Designing a minibinder against YciE

The target is YciE, a ferritin-like metal-binding protein from Archaea.

Target sequence: MTTTTPTDLFERELQKLYHAELEILDLHADLAEAAASDEVEALFTDHEADTVEQIHRIERIFDELGEKPQASGSPVMEGILAEKDQIVSTNAPPELRDLDVLSTGMMNERFEITVLDRLLLVAADLDVTDEITTELAANRQEAKAALTEMKAIVERRRLE

Starting binder, 85 residues: GPRLDFPLSPDDIRFVADGLGIKLRHHGKDPADLTPAQRADAARFVRRLFKAPGRKSGNPEVAAMTPDQGEAAAEIIIAVLLRRQ

This is the structural model for those sequences.
Amino acid sequence: MTTTTPTDLFERELQKLYHAELEILDLHADLAEAAASDEVEALFTDHEADTVEQIHRIERIFDELGEKPQASGSPVMEGILAEKDQIVSTNAPPELRDLDVLSTGMMNERFEITVLDRLLLVAADLDVTDEITTELAANRQEAKAALTEMKAIVERRRLE
Amino acid sequence: GPRLDFPLSPDDIRFVADGLGIKLRHHGKDPADLTPAQRADAARFVRRLFKAPGRKSGNPEVAAMTPDQGEAAAEIIIAVLLRRQ
Repeated sequence: MTTTTPTDLFERELQKLYHAELEILDLHADLAEAAASDEVEALFTDHEADTVEQIHRIERIFDELGEKPQASGSPVMEGILAEKDQIVSTNAPPELRDLDVLSTGMMNERFEITVLDRLLLVAADLDVTDEITTELAANRQEAKAALTEMKAIVERRRLE
Repeated sequence: GPRLDFPLSPDDIRFVADGLGIKLRHHGKDPADLTPAQRADAARFVRRLFKAPGRKSGNPEVAAMTPDQGEAAAEIIIAVLLRRQ
């Protein structure tokens, strides 16, 4: 058994993305609950809803490939979840709480974007449908928008 | 028990039911056999999805959904999932 073909890489990364999005549904809920401000809470609540649609898109991609959706974990996602667990178990002043929550969210969005970039790169070498490429691009755009929003909040916050 | 004084749109019900279904399936849970704690968690999730700022506009009653109304909404959503089985 090998995983050396572009098709094998695409399917492996798709399974990794699927696992990530399923875990991110819980991650966003935990970060929203941990958030100190209404602004940060609302951000993660909104992105929790976006994650539902992102999961649907990935399930449609599996369907287009004639495959049953499959999730395969990754050490990076496990590390992000462990970071979240440390944050939610720690007492912190509200401003520091929000920065920790945003930082964890940003780590997650960057991970998603990296996996999606790889999927789109490999898709260019495969005979995938335009529908698959469109679905991946939509997920990527939403992850980029979320990262930009989180960065903007961090830039506006003062540490005193 | 808790009740909704306003209708939920069919499109929103479908979206939120799809989301709860995903969450329950990921955790290996059957909507027919949820513990009280699992129902409370589902209610919080359902309420968050209905209230999500980027996806909700136009109905201020949905945007203002209270936790008790979230419990009522979750029962509607769980009923939808049970019918899909």

The site is a helical surface where the target's nonpolar Leu22, Leu25, Ala49, Val52 and Ile55 lie among Thr45, His56 and many acidic residues, including Glu23, Asp26, Asp46, Glu48 and Glu59. The binder meets it with its first two helices. All structures and changes in binding described here are computed, not measured.

Each trial is made from, and compared with, the best design so far, called the reference. Residues below belong to the binder unless marked as the target's.

1. Is the Phe45Leu variant expected to keep, gain or lose binding? It is likely to lose a great deal. In helix 2, Phe45 rests against target Leu25 and Glu48, whereas leucine only grazes the glutamate. Both side chains are hydrophobic, so the smaller, branched one probably lacks the necessary reach. The starting design remains the reference.

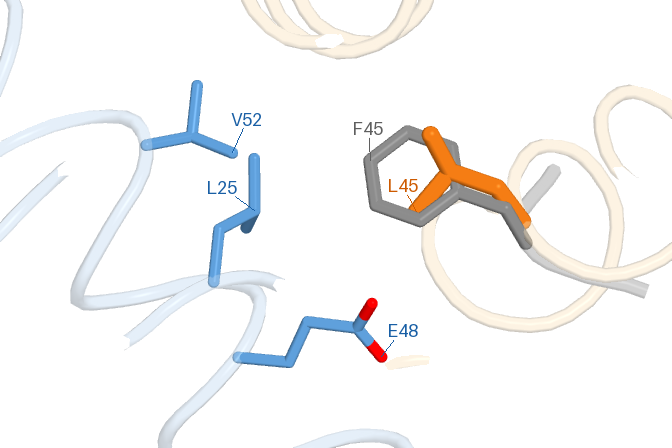
Phe45Leu, with the old side chain in gray, the new one in orange, and target Leu25, Glu48 and Val52 in blue. In every panel, a dashed line is a polar contact in that particular model; the text goes by what most predictions agree on, which may be fewer bonds.

2. Would Lys56Arg make a stronger or a weaker candidate? Stronger, the prediction suggests. This helix 2 position keeps its positive charge, and neither side chain holds a steady contact with the target, so the contacts do not explain the gain. The variant becomes the reference.

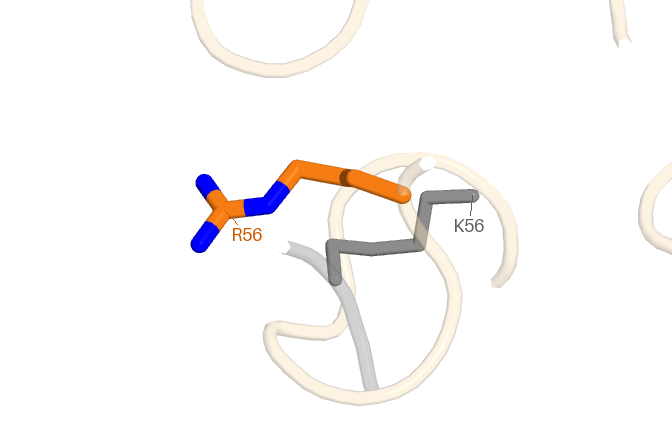
Lys56Arg, with no target residue near enough to draw.

3. After Gly19Ala/His26Arg/Pro36Glu, how well does the design bind? It is predicted to bind far less well. In helix 1, Ala19 settles against target Val52, and Arg26 replaces a hydrogen bond to target Glu23 with a salt bridge. Position 36 makes no lasting contact either way. These local effects look harmless, but Phe45 loses target Leu25. No single change can be blamed, and none is kept.

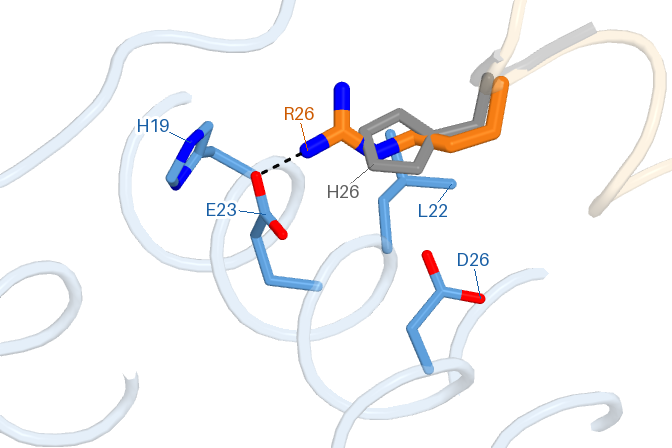
His26Arg beside target His19, Leu22, Glu23 and Asp26.

4. Is there reason to worry about binding with Asp18Asn/Lys23Met/Phe45Ile? Yes, it is predicted to worsen sharply. Asn18 still lies against target His56, but Met23 gives up the salt bridge to target Asp26 for contact with target Leu25. Ile45 has no steady partner. The lost charge pair and another short, branched residue at 45 may both contribute, and the reference stands.

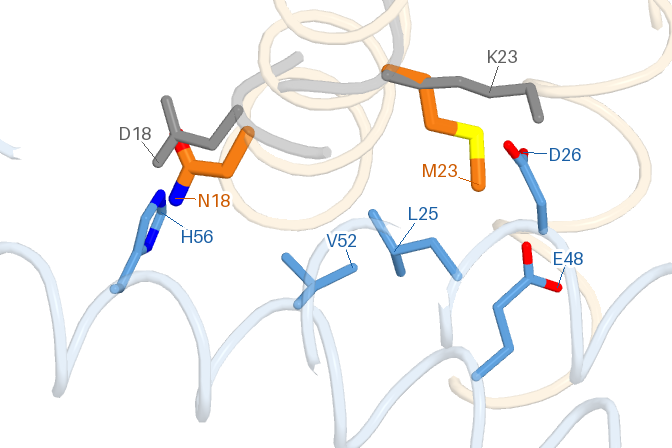
Lys23Met and Asp18Asn with target Leu25, Asp26, Glu48, Val52 and His56.

5. Should Ile22Val/His26Tyr/Leu49Ala keep, gain or lose binding? A large loss is expected, and the changes are dropped. In the reference, these positions touch target Ile55, Leu22 and Glu48, respectively. The variant cannot be placed reliably on the target, so its contacts are unknown. Shrinking two hydrophobic side chains may remove support from both helices.

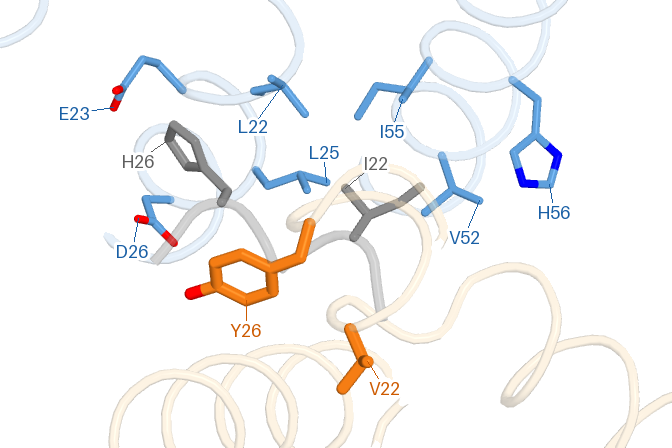
Ile22Val and His26Tyr, with target residues including Leu22, Glu23 and Ile55.

6. Is Arg48Lys/Leu49Val/Pro53Gly a stronger or a weaker candidate? Much weaker, as modelled. Along helix 2, Lys48 preserves the salt bridge to target Glu48, but Val49 loses that residue and Gly53 loses target Asp46. Phe45 also leaves target Leu25. New salt bridges from Arg55 and Arg56 to target Asp46 and Asp50 apparently cannot offset the thinner packing, and the reference is unchanged.

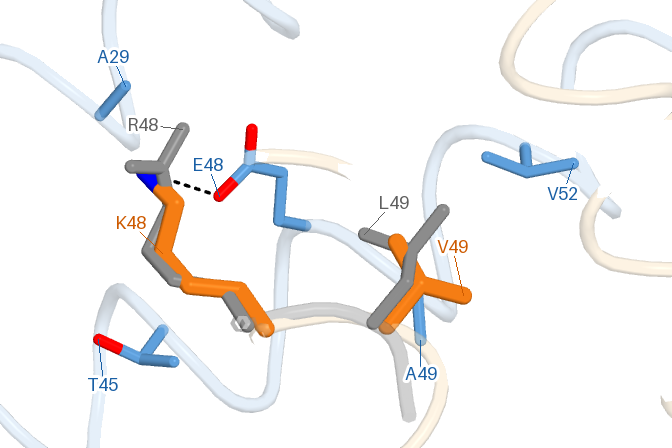
Arg48Lys and Leu49Val near target Ala29, Thr45, Glu48, Ala49 and Val52.

7. How well does the design bind after Asp18Glu/His26Arg/Arg48Leu? Far less well, by prediction, so nothing carries forward. Glu18 gains a hydrogen bond to target His56, and Arg26 pairs with target Glu23 and Asp26. However, Leu48 cannot form a salt bridge with target Glu48, which also loses its contacts with Phe45 and Leu49. The losses around this glutamate may outweigh the gains in helix 1.

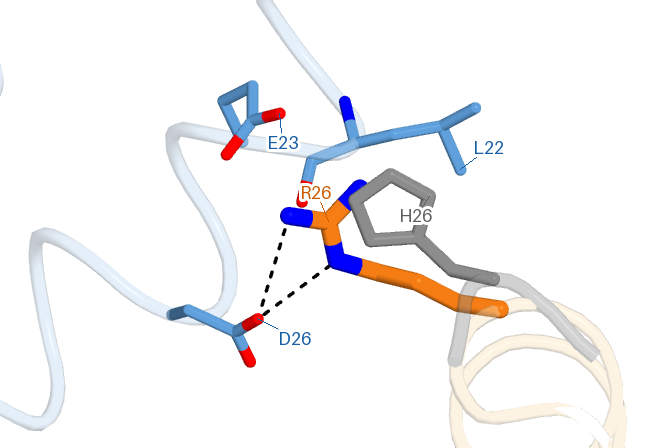
His26Arg with target Leu22, Glu23 and Asp26.

8. Is Gly19Glu/Arg25Lys/Arg55Leu cause for concern? Yes, binding is predicted to fall steeply, and the reference stays. Gly19 sits just within reach of target Leu25 and Val52, Arg25 pairs with target Glu59, and Arg55 brushes target Glu53. No dependable arrangement emerges for the variant. Glutamate may crowd the nonpolar patch, and adding an acid while removing a positive charge plausibly suits this acidic surface poorly.

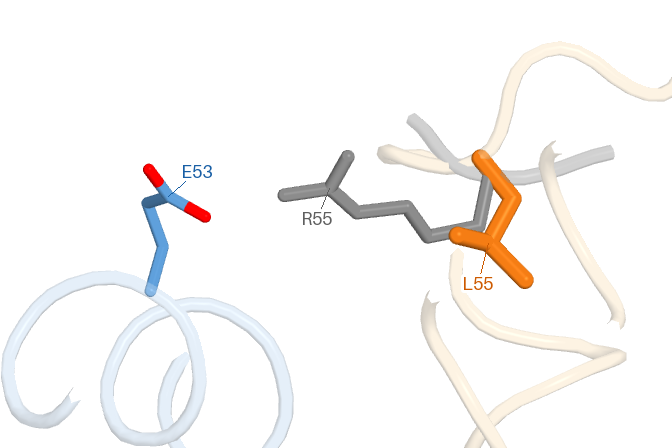
Arg55Leu near target Glu53, with the variant laid onto the earlier design's pose.

9. Is Phe15Arg/Lys23Asn/Phe45Met expected to keep, gain or lose binding? It is likely to keep about the same binding, and is not adopted. In helix 1, Arg15 surrenders most of the ring's contact with target Ala49 and Val52, while Asn23 holds target Asp26 through a hydrogen bond instead of a salt bridge. Met45 still reaches target Leu25, perhaps because it is long and unbranched. Gains elsewhere, including a hydrogen bond from Asp18 to target His56, may balance the losses.

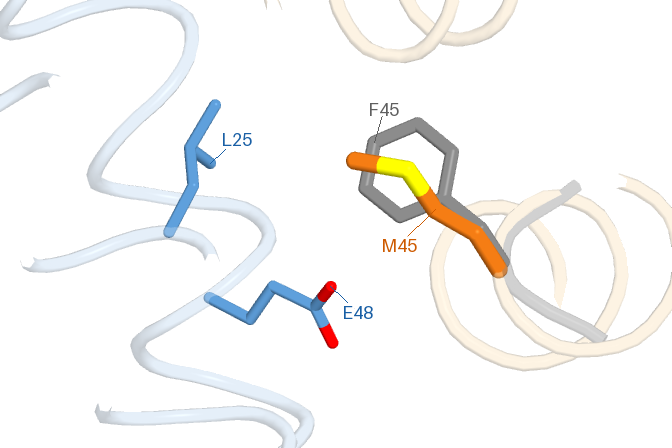
Phe45Met beside target Leu25 and Glu48.

10. Would Phe15Gln/Ala52Leu/Pro53Leu be a stronger or a weaker candidate? Much weaker, the prediction indicates. Leu52 fits against target Asp46 and Ala49, which alanine only skims, but Leu53 loses proline's contact with that aspartate. Gln15 makes only glancing contacts. Losing the Phe15 ring may matter, although trial 9 tolerates that loss, so the cause is uncertain. The set is discarded.

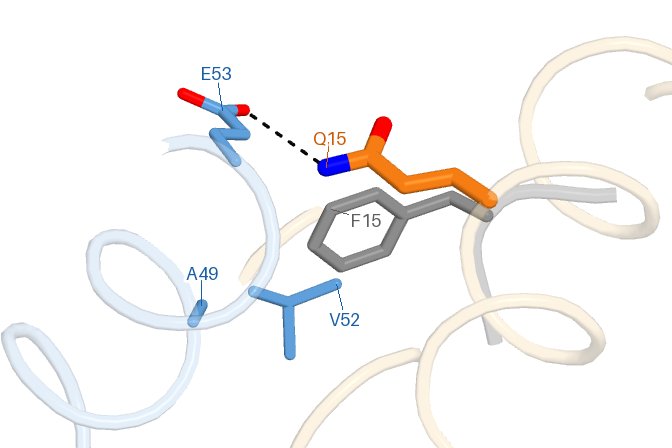
Phe15Gln with target Ala49, Val52 and Glu53.

11. After Phe15Thr/Asp18Glu/Leu49Ala, how well does the design bind? Far less well is the expectation, and the reference holds. The variant has no trustworthy placement from which to read contacts. Phe15 and Leu49 together cover target Glu48, Ala49 and Val52, so shortening both may leave that stretch bare. The effect of lengthening Asp18, next to target His56, cannot be separated out.

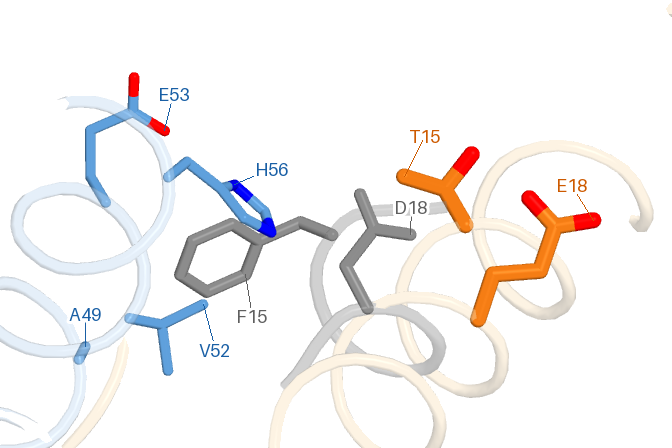
Phe15Thr and Asp18Glu laid onto the earlier design's pose, with target Ala49, Val52, Glu53 and His56.

12. Is there reason to worry about binding with Ile22Phe/Lys29Ile/Leu49Met? No, it is predicted to improve. Where Ile22 meets only target Ile55, the broad ring of Phe22 spans target Val52, Ile55, His56 and Glu59. Flexible Met49 keeps target Glu48 and adds target Ala49, while loop position 29 stays out of steady contact. Asp18 also gains a hydrogen bond to target His56. Wider packing plausibly explains the gain, even though Phe45 loses target Leu25. All three changes enter the reference.

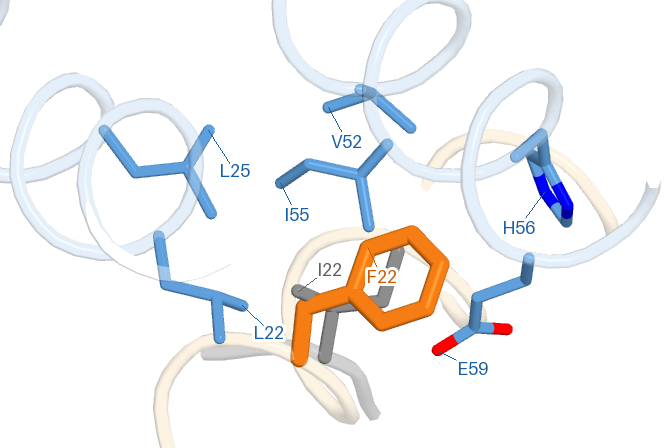
Ile22Phe among target Leu22, Leu25, Val52, Ile55, His56 and Glu59.

13. Should Lys23Arg/Ala52Val/Ile78Val keep, gain or lose binding? It is expected to keep it at about the same level. Arg23 retains the salt bridge to target Asp26, Val52 sits more snugly against target Thr45 and Ala49, and position 78 in helix 4 has no steady target partner. Target Asp46 gains Arg55 but loses Pro53 and Gly54. These exchanges may cancel, and the reference is retained.

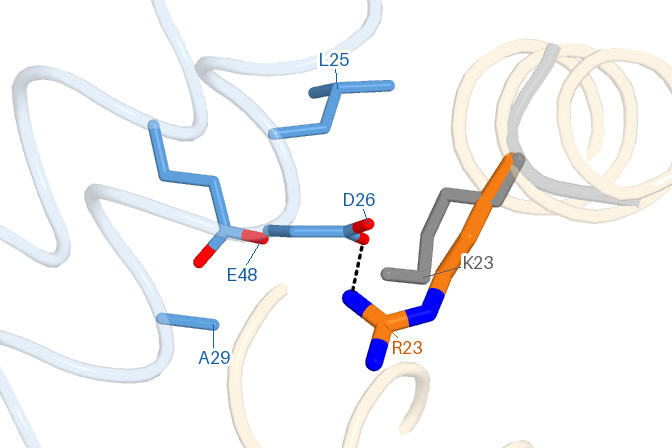
Lys23Arg near target Leu25, Asp26, Ala29 and Glu48.

14. Does Phe15Thr/Phe22Leu/Met49Leu make a stronger or a weaker candidate? A much weaker one, as computed, so it is set aside. Leu22 keeps only target Ile55, Thr15 scarcely reaches target Val52, and Arg48 loses its salt bridge. Leu49 remains well seated against target Glu48, Ala49 and Val52. This points toward the two lost rings in helix 1, though neither change is tested alone.

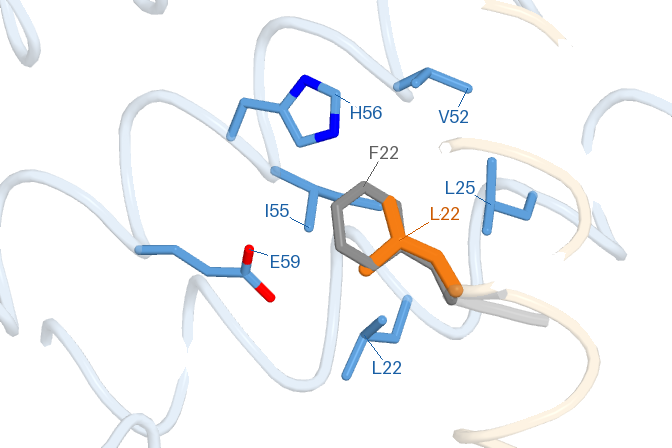
Phe22Leu with target Leu22, Leu25, Val52, Ile55, His56 and Glu59.

15. How well does the design bind after Asp5Ser? About as well as before, by prediction. Neither residue at this loop position engages the target steadily, which probably explains why removing the charge matters little. The reference keeps Asp5.

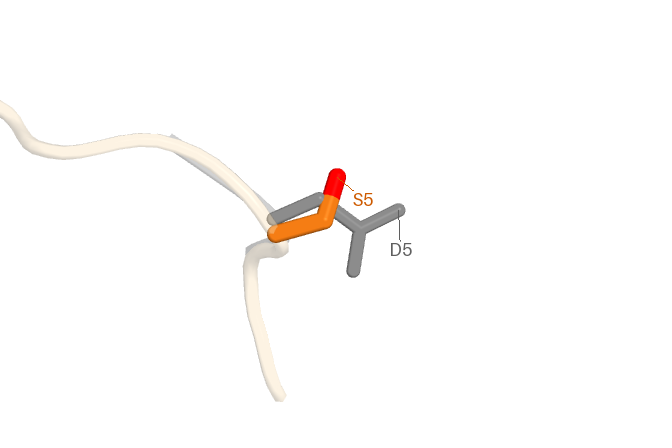
Asp5Ser, with no target residue close enough to show.

16. Is Gly1Ser/Pro53Leu/Ser57Gln cause for concern? No, it is expected to enhance binding, and the changes are kept. None of the new residues holds a steady target contact, and Leu53 gives up proline's contact with target Asp46. Elsewhere in helix 2, Arg48 and Ala52 now meet target Thr45, and Arg56 hydrogen-bonds to the backbone of target Asp46, while Gly54 and Arg55 lose contacts. The helix may settle differently, but Pro53Leu also appears in trial 10 and cannot take the credit alone.

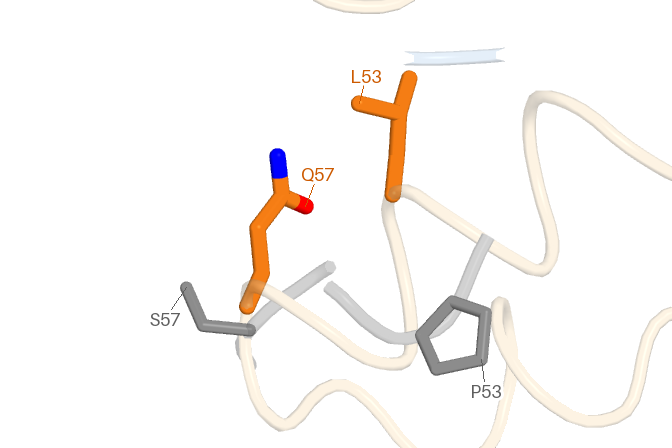
Pro53Leu and Ser57Gln, with the old binder laid onto the new pose and no target residue near enough to draw.

The best design is that of trial 16, which carries Gly1Ser/Ile22Phe/Lys29Ile/Leu49Met/Pro53Leu/Lys56Arg/Ser57Gln. It is predicted to bind far better than the start, and its interface is modelled with confidence.

Final sequence: SPRLDFPLSPDDIRFVADGLGFKLRHHGIDPADLTPAQRADAARFVRRMFKALGRRQGNPEVAAMTPDQGEAAAEIIIAVLLRRQ

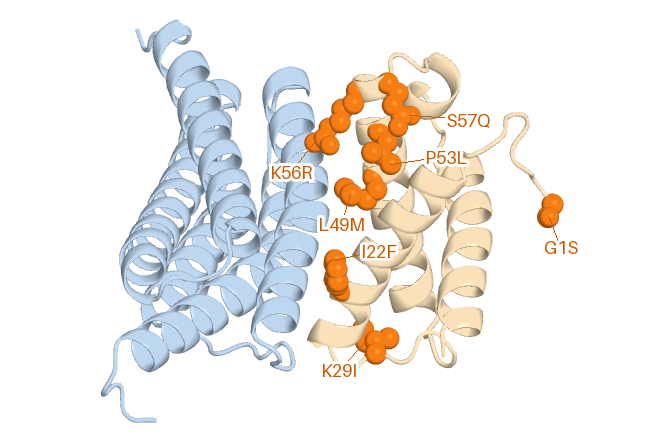
The final complex, with the target pale blue, the binder pale orange, and side chains that differ from the start as orange spheres.

The predictions favor large hydrophobic side chains bordered by partners for the target's acids. In helix 1, that means an aromatic ring at 22 over target Val52, Ile55 and His56, with Phe15 a useful but sometimes replaceable companion. Around them, Asp18 bonds to target His56, Lys23 and His27 to target Asp26, Arg25 to target Glu59, and His26 to target Glu23. In helix 2, they favor phenylalanine or methionine at 45, methionine or leucine at 49, a positive charge at 48 for target Glu48, and arginine at 56, which ends up paired with target Asp46 and Asp50.

They disfavor small side chains at 22 and 49, leucine or isoleucine at 45, arginine at 26, and replacing Gly19, although most of this evidence comes from combined changes. On this surface, extra salt bridges do not appear to make up for lost packing.